# Mutations in a minibinder against a DUF6966 domain-containing protein

The target was a DUF6966 domain-containing protein.

Target sequence: MKQTDIYTEALICLRSILLADHPEFQNWIDWLERDIEDWNQRREVAHHLQAYGGMSSFNDLPSMRGNHNYIFGFLKSVCYAFGHLYGKREGISPEALMEECLHDVEQAAYHPHKALNRAIAQHLVQGDLQENLDRL

Starting binder: MPEAEDLVEALIERVKETGGDLSPEQIDRFLDELVEEARERGLDIDGVLFFAFFLAKDDGLVDLARRVPDFWAEQRR

Here is the predicted structure of the unmutated complex.
């Protein structure tokens, strides 16, 4: 694949972490693979956005191992924000959407994880986060 | 080559050199330059603007961080 965009990289890394730490959740691993295909082939995000909310949703997964847990949380916020941005959600300005995304990131890792969040963002925009998941 | 990261970090450094006290017109000029360069290089514009937003917030560059989401919306039209 040529240069990936940030949403694609985030989805791939969510799948990679889940596969590494909770391979028993094959249904969510397959779900994320479908999300990656939907975006890469059709620029569609609706399937990914269905993962959030309700009982037994994507947000109800058990914790990942070590720093994977914080990376997973950061990437969920990125995918949620970009999913809504690309889904052209009515009534939400781009400013409000980005503030919500950043708020979630700040809550999850503001104090003890500031350096980690910066490293995640750097690798995410570089497109090399996947090969650095275990070094962070 | 991590061209997107380098481009955004250069923007942030330039903003810091002014003391972070930029006028709205200066902010828009910096962001216009960032996007133009990113387009020339075929980079992910959304990724570039996200990282600019993140670094602006992380480094306390309030005026830049406040402007980026609205600028971003304008670029998507």
């Amino acid at each position: 694949m040529k240069q990936t965009d940030i949403y694609t990289e985030a989805l791939i890394c969510l799948r990679s972490i889940l596969l590494a730490d909770h391979p028993e959740f094959q249904n969510w691993i397959d779900w994320l693979e479908r999300d990656i295909e939907d975006w890469n082939q059709r620029r569609e995000v609706a399937h990914h956005l269905q993962a959030y909310g309700g009982m037994s949703s994507f947000n109800d997964l058990p914790s990942m191992r070590g720093n994977h847990n914080y990376i997973f949380g950061f990437l969920k916020s990125v995918c949620y924000a970009f999913g809504h941005l690309y889904g052209k959600r009515e009534g939400i300005s781009p400013e409000a959407l980005m503030e919500e995304c950043l708020h979630d990131v700040e809550q999850a890792a503001y104090h003890p994880h500031k350096a980690l969040n910066r490293a995640i963002a750097q690798h995410l925009v570089q497109g090399d986060l996947q090969e650095n998941l275990d070094r962070l | 080559m991590p061209e997107a990261e380098d481009l955004v970090e250069a923007l942030i450094e330039r903003v810091k050199e002014t003391g972070g006290d930029l006028s709205p017109e200066q902010i828009d000029r910096f962001l216009d330059e960032l996007v133009e360069e990113a387009r020339e290089r075929g980079l992910d514009i959304d990724g570039v603007l996200f990282f600019a937003f993140f670094l602006a917030k992380d480094d306390g560059l309030v005026d830049l961080a406040r402007r980026v989401p609205d600028f971003w919306a304008e670029q998507r039209r």

All structures and outcomes were predicted by computation, with nothing measured in a laboratory.

Trial 1. W72Y replaced the binder's Trp72, in helix 4, which lay against target Phe82, Leu85 and Met98. Predicted affinity for the variant fell sharply, and the starting design remained the current lead. No reliable complex emerged. Tyrosine's smaller, more polar ring probably covered this hydrophobic patch less well than the indole.

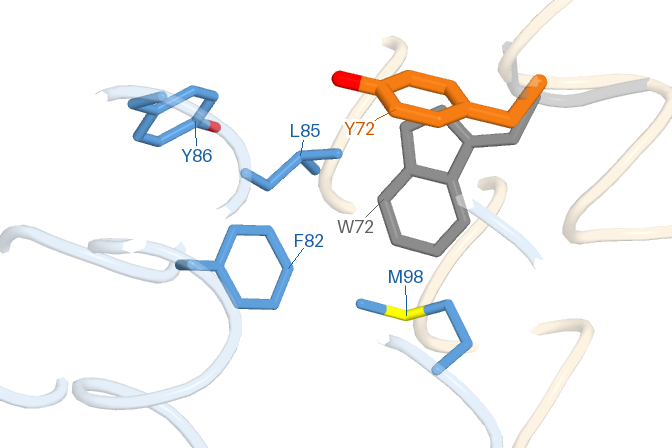
W72Y overlaid on the lead's pose, with the old side chain gray, the new one orange, and target Phe82, Leu85, Tyr86 and Met98 blue. These views use one predicted model apiece and draw its polar contacts as dashes; only those that persist from model to model count as bonds in the text.

Trial 2. D46G removed the side chain of binder Asp46, in helix 3, which touched and hydrogen-bonded to target Tyr86. Against the target, this form was predicted to perform far worse than the current lead. Its placement was uncertain. Glycine cannot supply that side-chain bond and may also have loosened the helix.

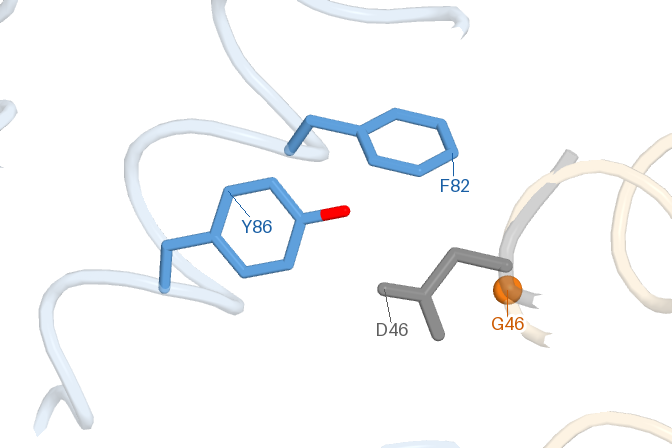
D46G overlaid near target Phe82 and Tyr86.

Trial 3. F54R changed binder Phe54, in helix 3, which nestled among target Phe74, Asn117, Arg118 and Ala121. Modelled binding worsened greatly, leaving no dependable contacts. Arginine plausibly suffered from bringing a positive charge into a partly nonpolar site beside target Arg118.

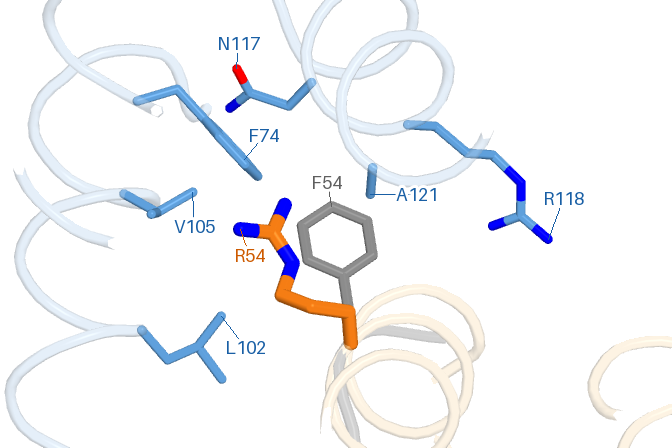
F54R overlaid near target Phe74, Asn117, Arg118 and Ala121.

Trial 4. P2S and A4Y in helix 1 accompanied D46L. Binder Pro2 had rested on target Gln126, Ala4 had grazed Val125, and Asp46 had bonded to Tyr86. Predicted affinity dropped steeply, and the binding arrangement became unclear. Losing the aspartate's hydrogen bond would fit trial 2, although the three effects could not be separated.

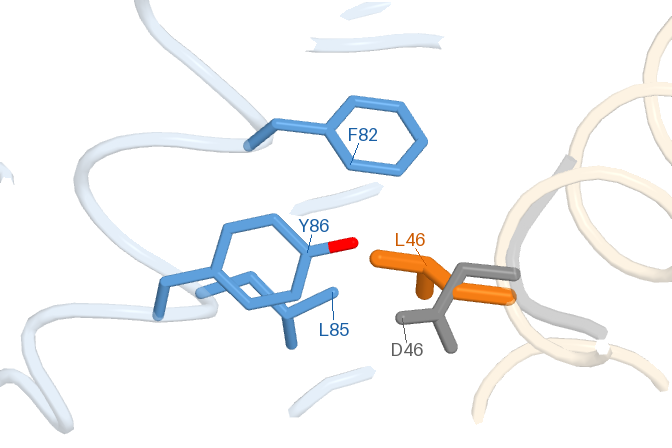
D46L overlaid near target Phe82, Leu85 and Tyr86.

Trial 5. P2T, F53R and R76Y altered helices 1, 3 and 4, where the old residues touched target Gln126, Leu102 and Leu85, respectively. In the prediction, this form performed far below the current lead and lacked a convincing fit. A charge facing target Leu102 was one possible cause.

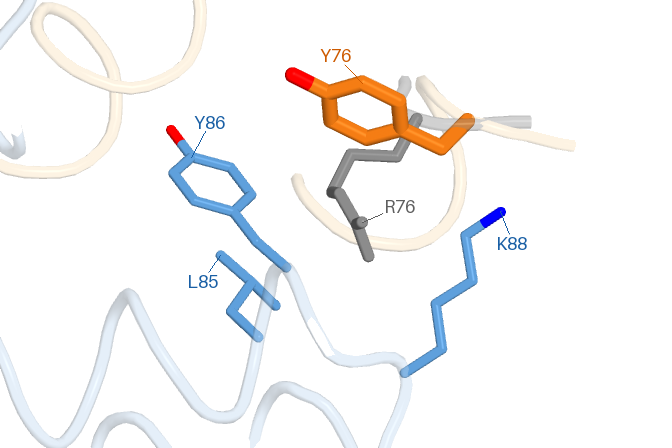
R76Y overlaid near target Leu85, Tyr86 and Lys88.

Trial 6. F53L alone replaced the binder ring that met target Leu102. Computed binding deteriorated severely, with no trustworthy placement. Since leucine is also hydrophobic, the position seemed to need phenylalanine's reach or flat shape.

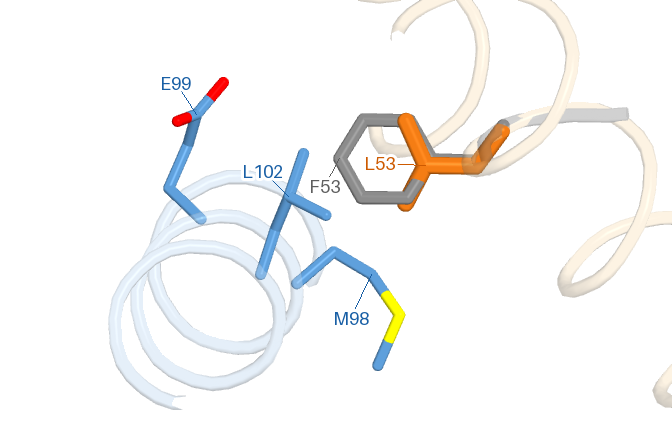
F53L overlaid near target Met98, Glu99 and Leu102.

Trial 7. L43Q changed binder Leu43, a loop residue that only brushed target Gln3. Predicted affinity went far down, and the complex was poorly defined. So slight a contact did not explain this; the leucine may have supported the binder's own fold.

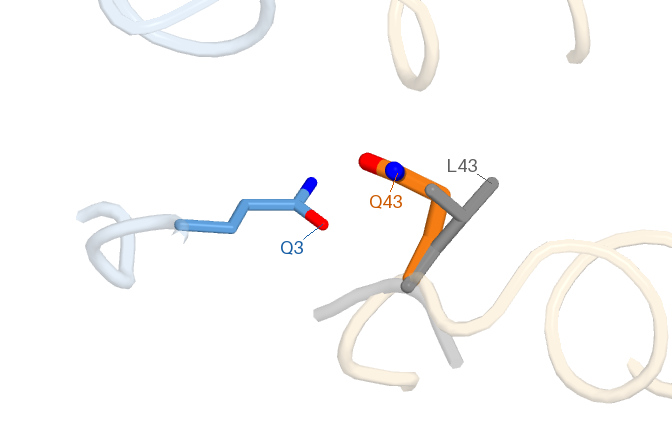
L43Q overlaid near target Gln3.

Trial 8. F51Y added a hydroxyl to binder Phe51, in helix 3, which sat against target Ala121, Gln122 and Val125. This form was predicted to outperform the current lead and took its place. Tyr51 kept all three partners, while binder Glu9 lost its hydrogen bond to target Gln122. A polar tip may have suited this partly polar surface, but no new contact accounted for the gain.

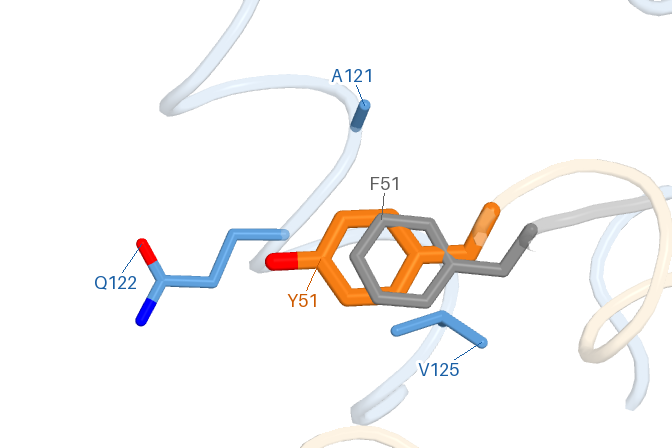
F51Y with target Ala121, Gln122 and Val125.

Trial 9. D6M, L43M and R76Y were made together. Binder Asp6, in helix 1, and Leu43 had no persistent partners in the current lead, whereas Arg76 leaned on target Leu85. Modelled binding became much poorer, without a credible complex. R76Y, shared with trial 5, was a suspect but was never tested alone.

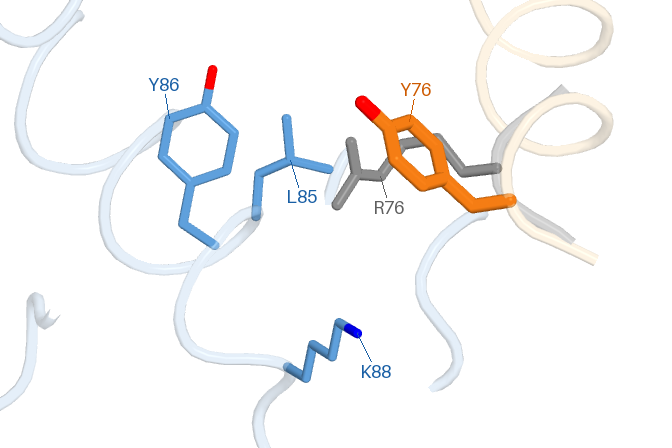
R76Y overlaid beside target Leu85, Tyr86 and Lys88.

Trial 10. E5N, Y51M and F54A changed three contacting residues. Binder Glu5, in helix 1, had hydrogen-bonded to target Gln122 and touched Gln126; Tyr51 had covered target Ala121, Gln122 and Val125; and Phe54 had occupied the site by target Phe74. Predicted affinity plunged, and the new contacts could not be established. Removing two rings probably stripped away much of helix 3's packing surface.

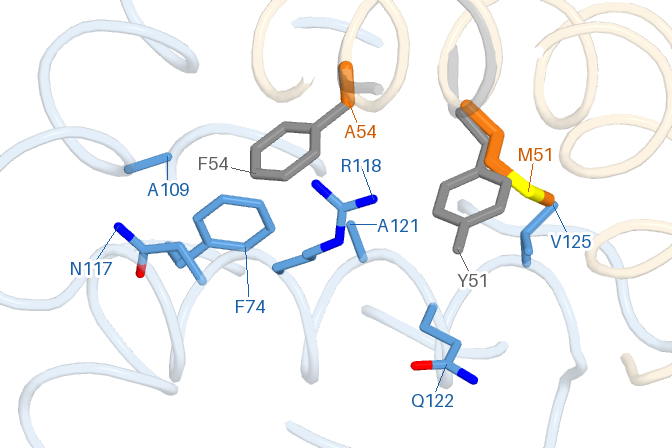
F54A and Y51M overlaid near target Phe74, Ala121, Gln122 and Val125.

Trial 11. F54V shortened the binder side chain that reached target Phe74, Ala109, Asn117, Arg118 and Ala121. As modelled, this form performed worse than the current lead. Val54 retained only target Ala121, suggesting that valine, though nonpolar, was too small to span the site.

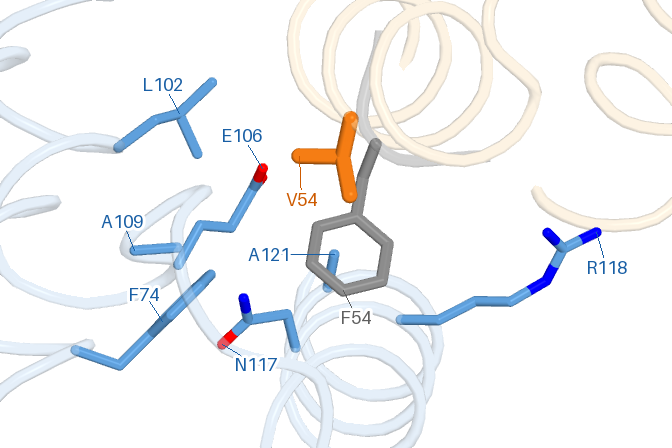
F54V with target Phe74, Ala109, Asn117, Arg118 and Ala121.

Trial 12. M1S replaced the binder's first residue, which had no lasting contact with the target. Predicted binding weakened greatly, and the binder could not be placed with confidence. The contacts offered no explanation.

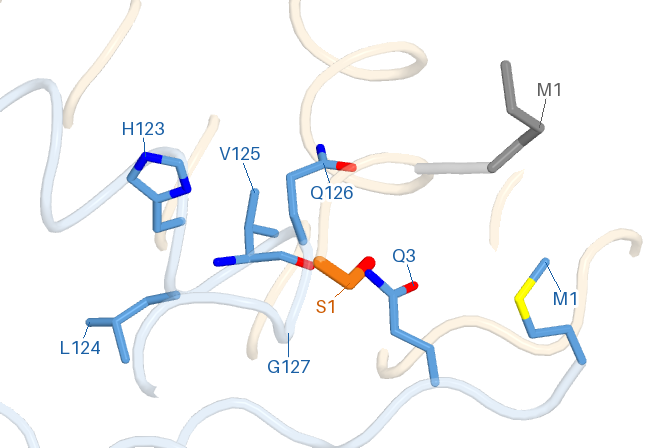
M1S overlaid near target Val125, Gln126 and Gly127.

Trial 13. E5N, D44R and D46H replaced three acidic binder residues. Glu5 had bonded to target Gln122 and Asp46 to target Tyr86, while Asp44, in a loop, touched target Asp5 and bonded to the Ile6 backbone. Expected affinity fell heavily, with no settled arrangement. Disturbing three hydrogen-bonding residues at once probably weakened the binder's polar anchoring.

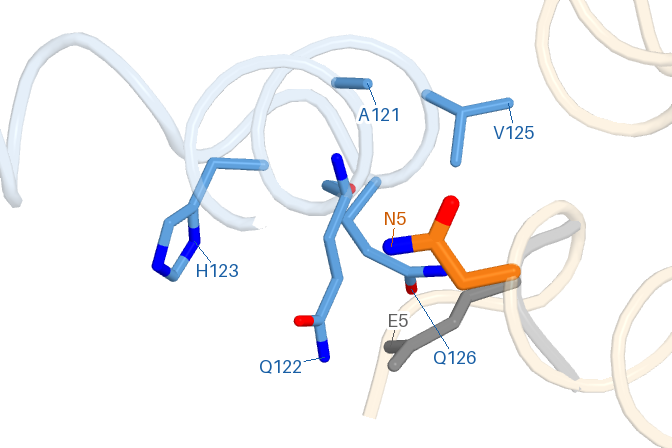
E5N overlaid near target Gln122, Val125 and Gln126.

Trial 14. G60D changed binder Gly60, in the loop between helices 3 and 4, which had no regular target partner. This form was predicted to fare far worse than the current lead, and its position was unresolved. Contacts did not explain the loss; the turn may have needed glycine's backbone freedom.

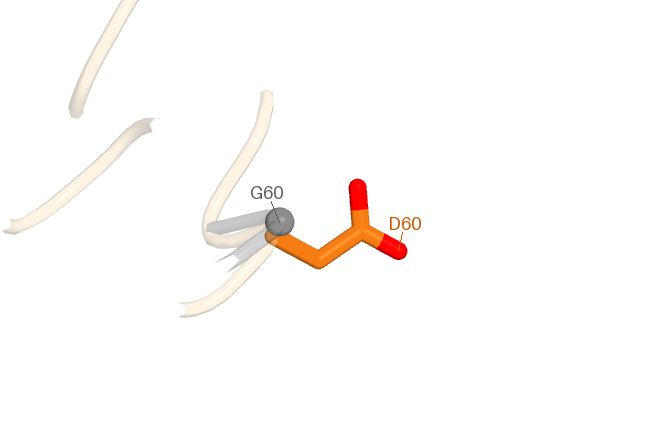
G60D overlaid on the lead's pose, with no target residue near enough to draw.

Trial 15. E9A, D44S and R77Y came together. Binder Glu9 had skimmed target Gln122, Asp44 had engaged target Asp5 and Ile6, and the terminal Arg77 had formed a salt bridge with target Glu95. Computed binding worsened drastically, yielding no reliable structure of the pair. Serine may have been too short to reach the target backbone, though its effect was not isolated.

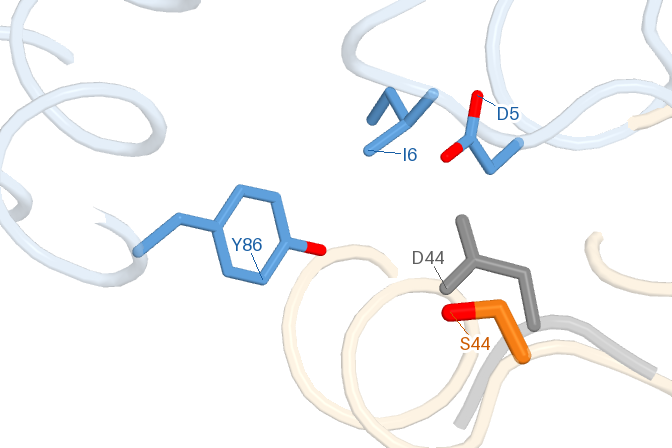
D44S overlaid near target Asp5, Ile6 and Tyr86.

Trial 16. R77K exchanged the binder arginine paired with target Glu95 for another positive residue. Predicted affinity stayed about the same, and the mutation was not kept. Lys77 made no stable target contact, so the salt bridge apparently contributed little.

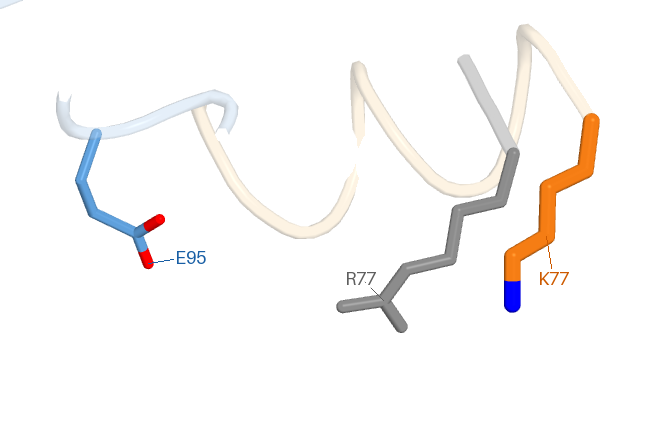
R77K with target Glu95.

Trial 17. M1S was combined with P69L and A73M in helix 4. Binder Met1 had lacked a steady partner, Pro69 had touched target Leu102, and Ala73 had touched target Glu95. This form performed better in the prediction and became the current lead. Leu69 met target Glu95 and Met98, Met73 reached target Leu85, Pro94 and Glu95, and Ser1 formed backbone-to-backbone hydrogen bonds with target Val125 and Gln126. Elsewhere, binder Glu5 and Phe50 gained contacts with target Val125 and Met98, respectively, and binder Arg66 formed a salt bridge with target Glu99. The larger nonpolar side chains plausibly extended the packing around binder Trp72. M1S alone had fared badly, so the gain appeared to require at least one of the helix 4 mutations.

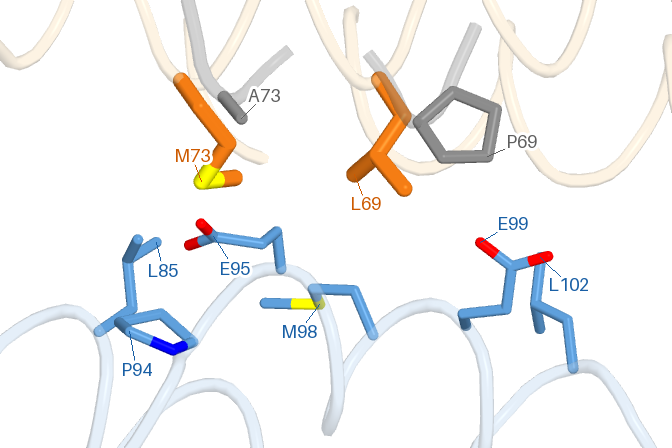
A73M and P69L with target Leu85, Pro94, Glu95 and Met98.

Trial 18. D46E, F54Y and K57S all fell in helix 3. Binder Asp46 had bonded to target Tyr86, Phe54 had filled the site lined by target Phe74, Leu102 and Val105, and Lys57 had touched target Leu102 and formed a salt bridge with Glu106. Modelled binding declined sharply, with no clear geometry. An overlong acid, a buried hydroxyl or the missing salt bridge could each have contributed.

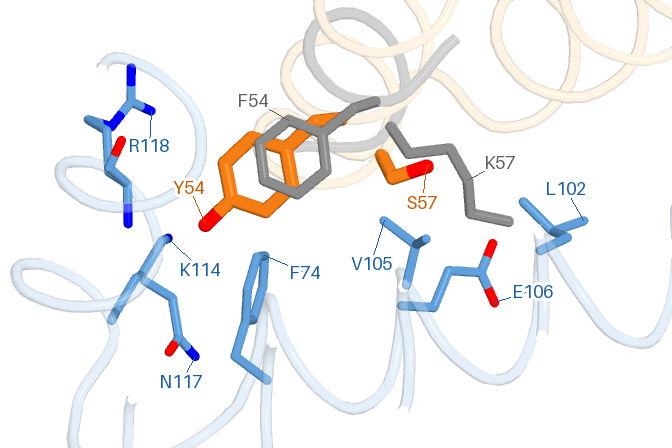
F54Y and K57S with target Phe74, Leu102, Val105 and Glu106.

Trial 19. G47Q and D58E in helix 3 accompanied A65T in helix 4. Binder Gly47 had grazed target Ile6 and Val125, Asp58 had formed salt bridges with target Lys114 and Arg118, and Ala65 had no consistent partner. Predicted affinity dropped far below that of the current lead. Gln47 lay against target Ile6 and Val125 and bonded to the latter's backbone, but Glu58 merely brushed target Lys114 and Asn117, and Thr65 remained unengaged. Binder Ser1, Glu5 and Asp44 each lost a contact, while Phe50 gained target Val78. The lost salt bridges, perhaps with crowding by glutamine, seemed to outweigh the additions.

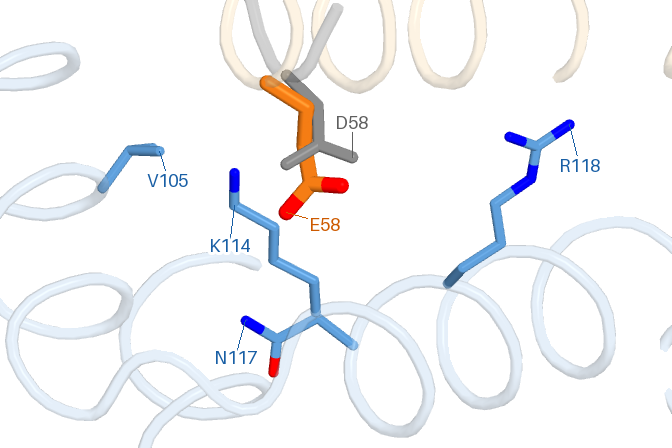
D58E with target Val105, Lys114, Asn117 and Arg118.

The best design, from trial 17, carried M1S, F51Y, P69L and A73M. It was predicted to bind far better than the starting design, through a confidently modelled interface.

Final sequence: SPEAEDLVEALIERVKETGGDLSPEQIDRFLDELVEEARERGLDIDGVLFYAFFLAKDDGLVDLARRVLDFWMEQRR

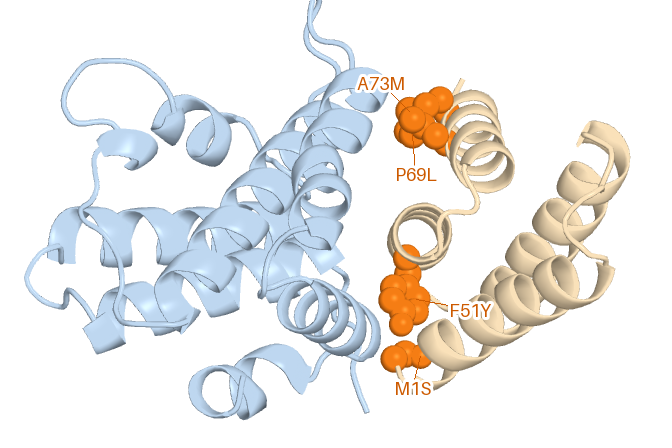
The final complex, with the target pale blue, the binder pale orange and the mutated side chains as orange spheres.

The predictions favored a binder with an aromatic centre: Phe53 against target Leu102, Phe54 in the site by target Phe74, and Trp72 over target Phe82, Leu85 and Met98. Binder Phe50 also packed there but was never varied. Tyrosine was preferred to phenylalanine at binder position 51, and the nonpolar Leu69 and Met73 were favored as a set with Ser1.

Around that centre, the predictions favored keeping short acidic side chains: binder Asp46 at target Tyr86 and, on evidence from combined mutations only, Asp44 at the target Ile6 backbone and Asp58 at target Lys114 and Arg118. They disfavored shrinking the central rings, replacing them with charged groups, or placing polar substitutes at binder Leu43 and Gly60, even though those loop residues had little or no contact with the target.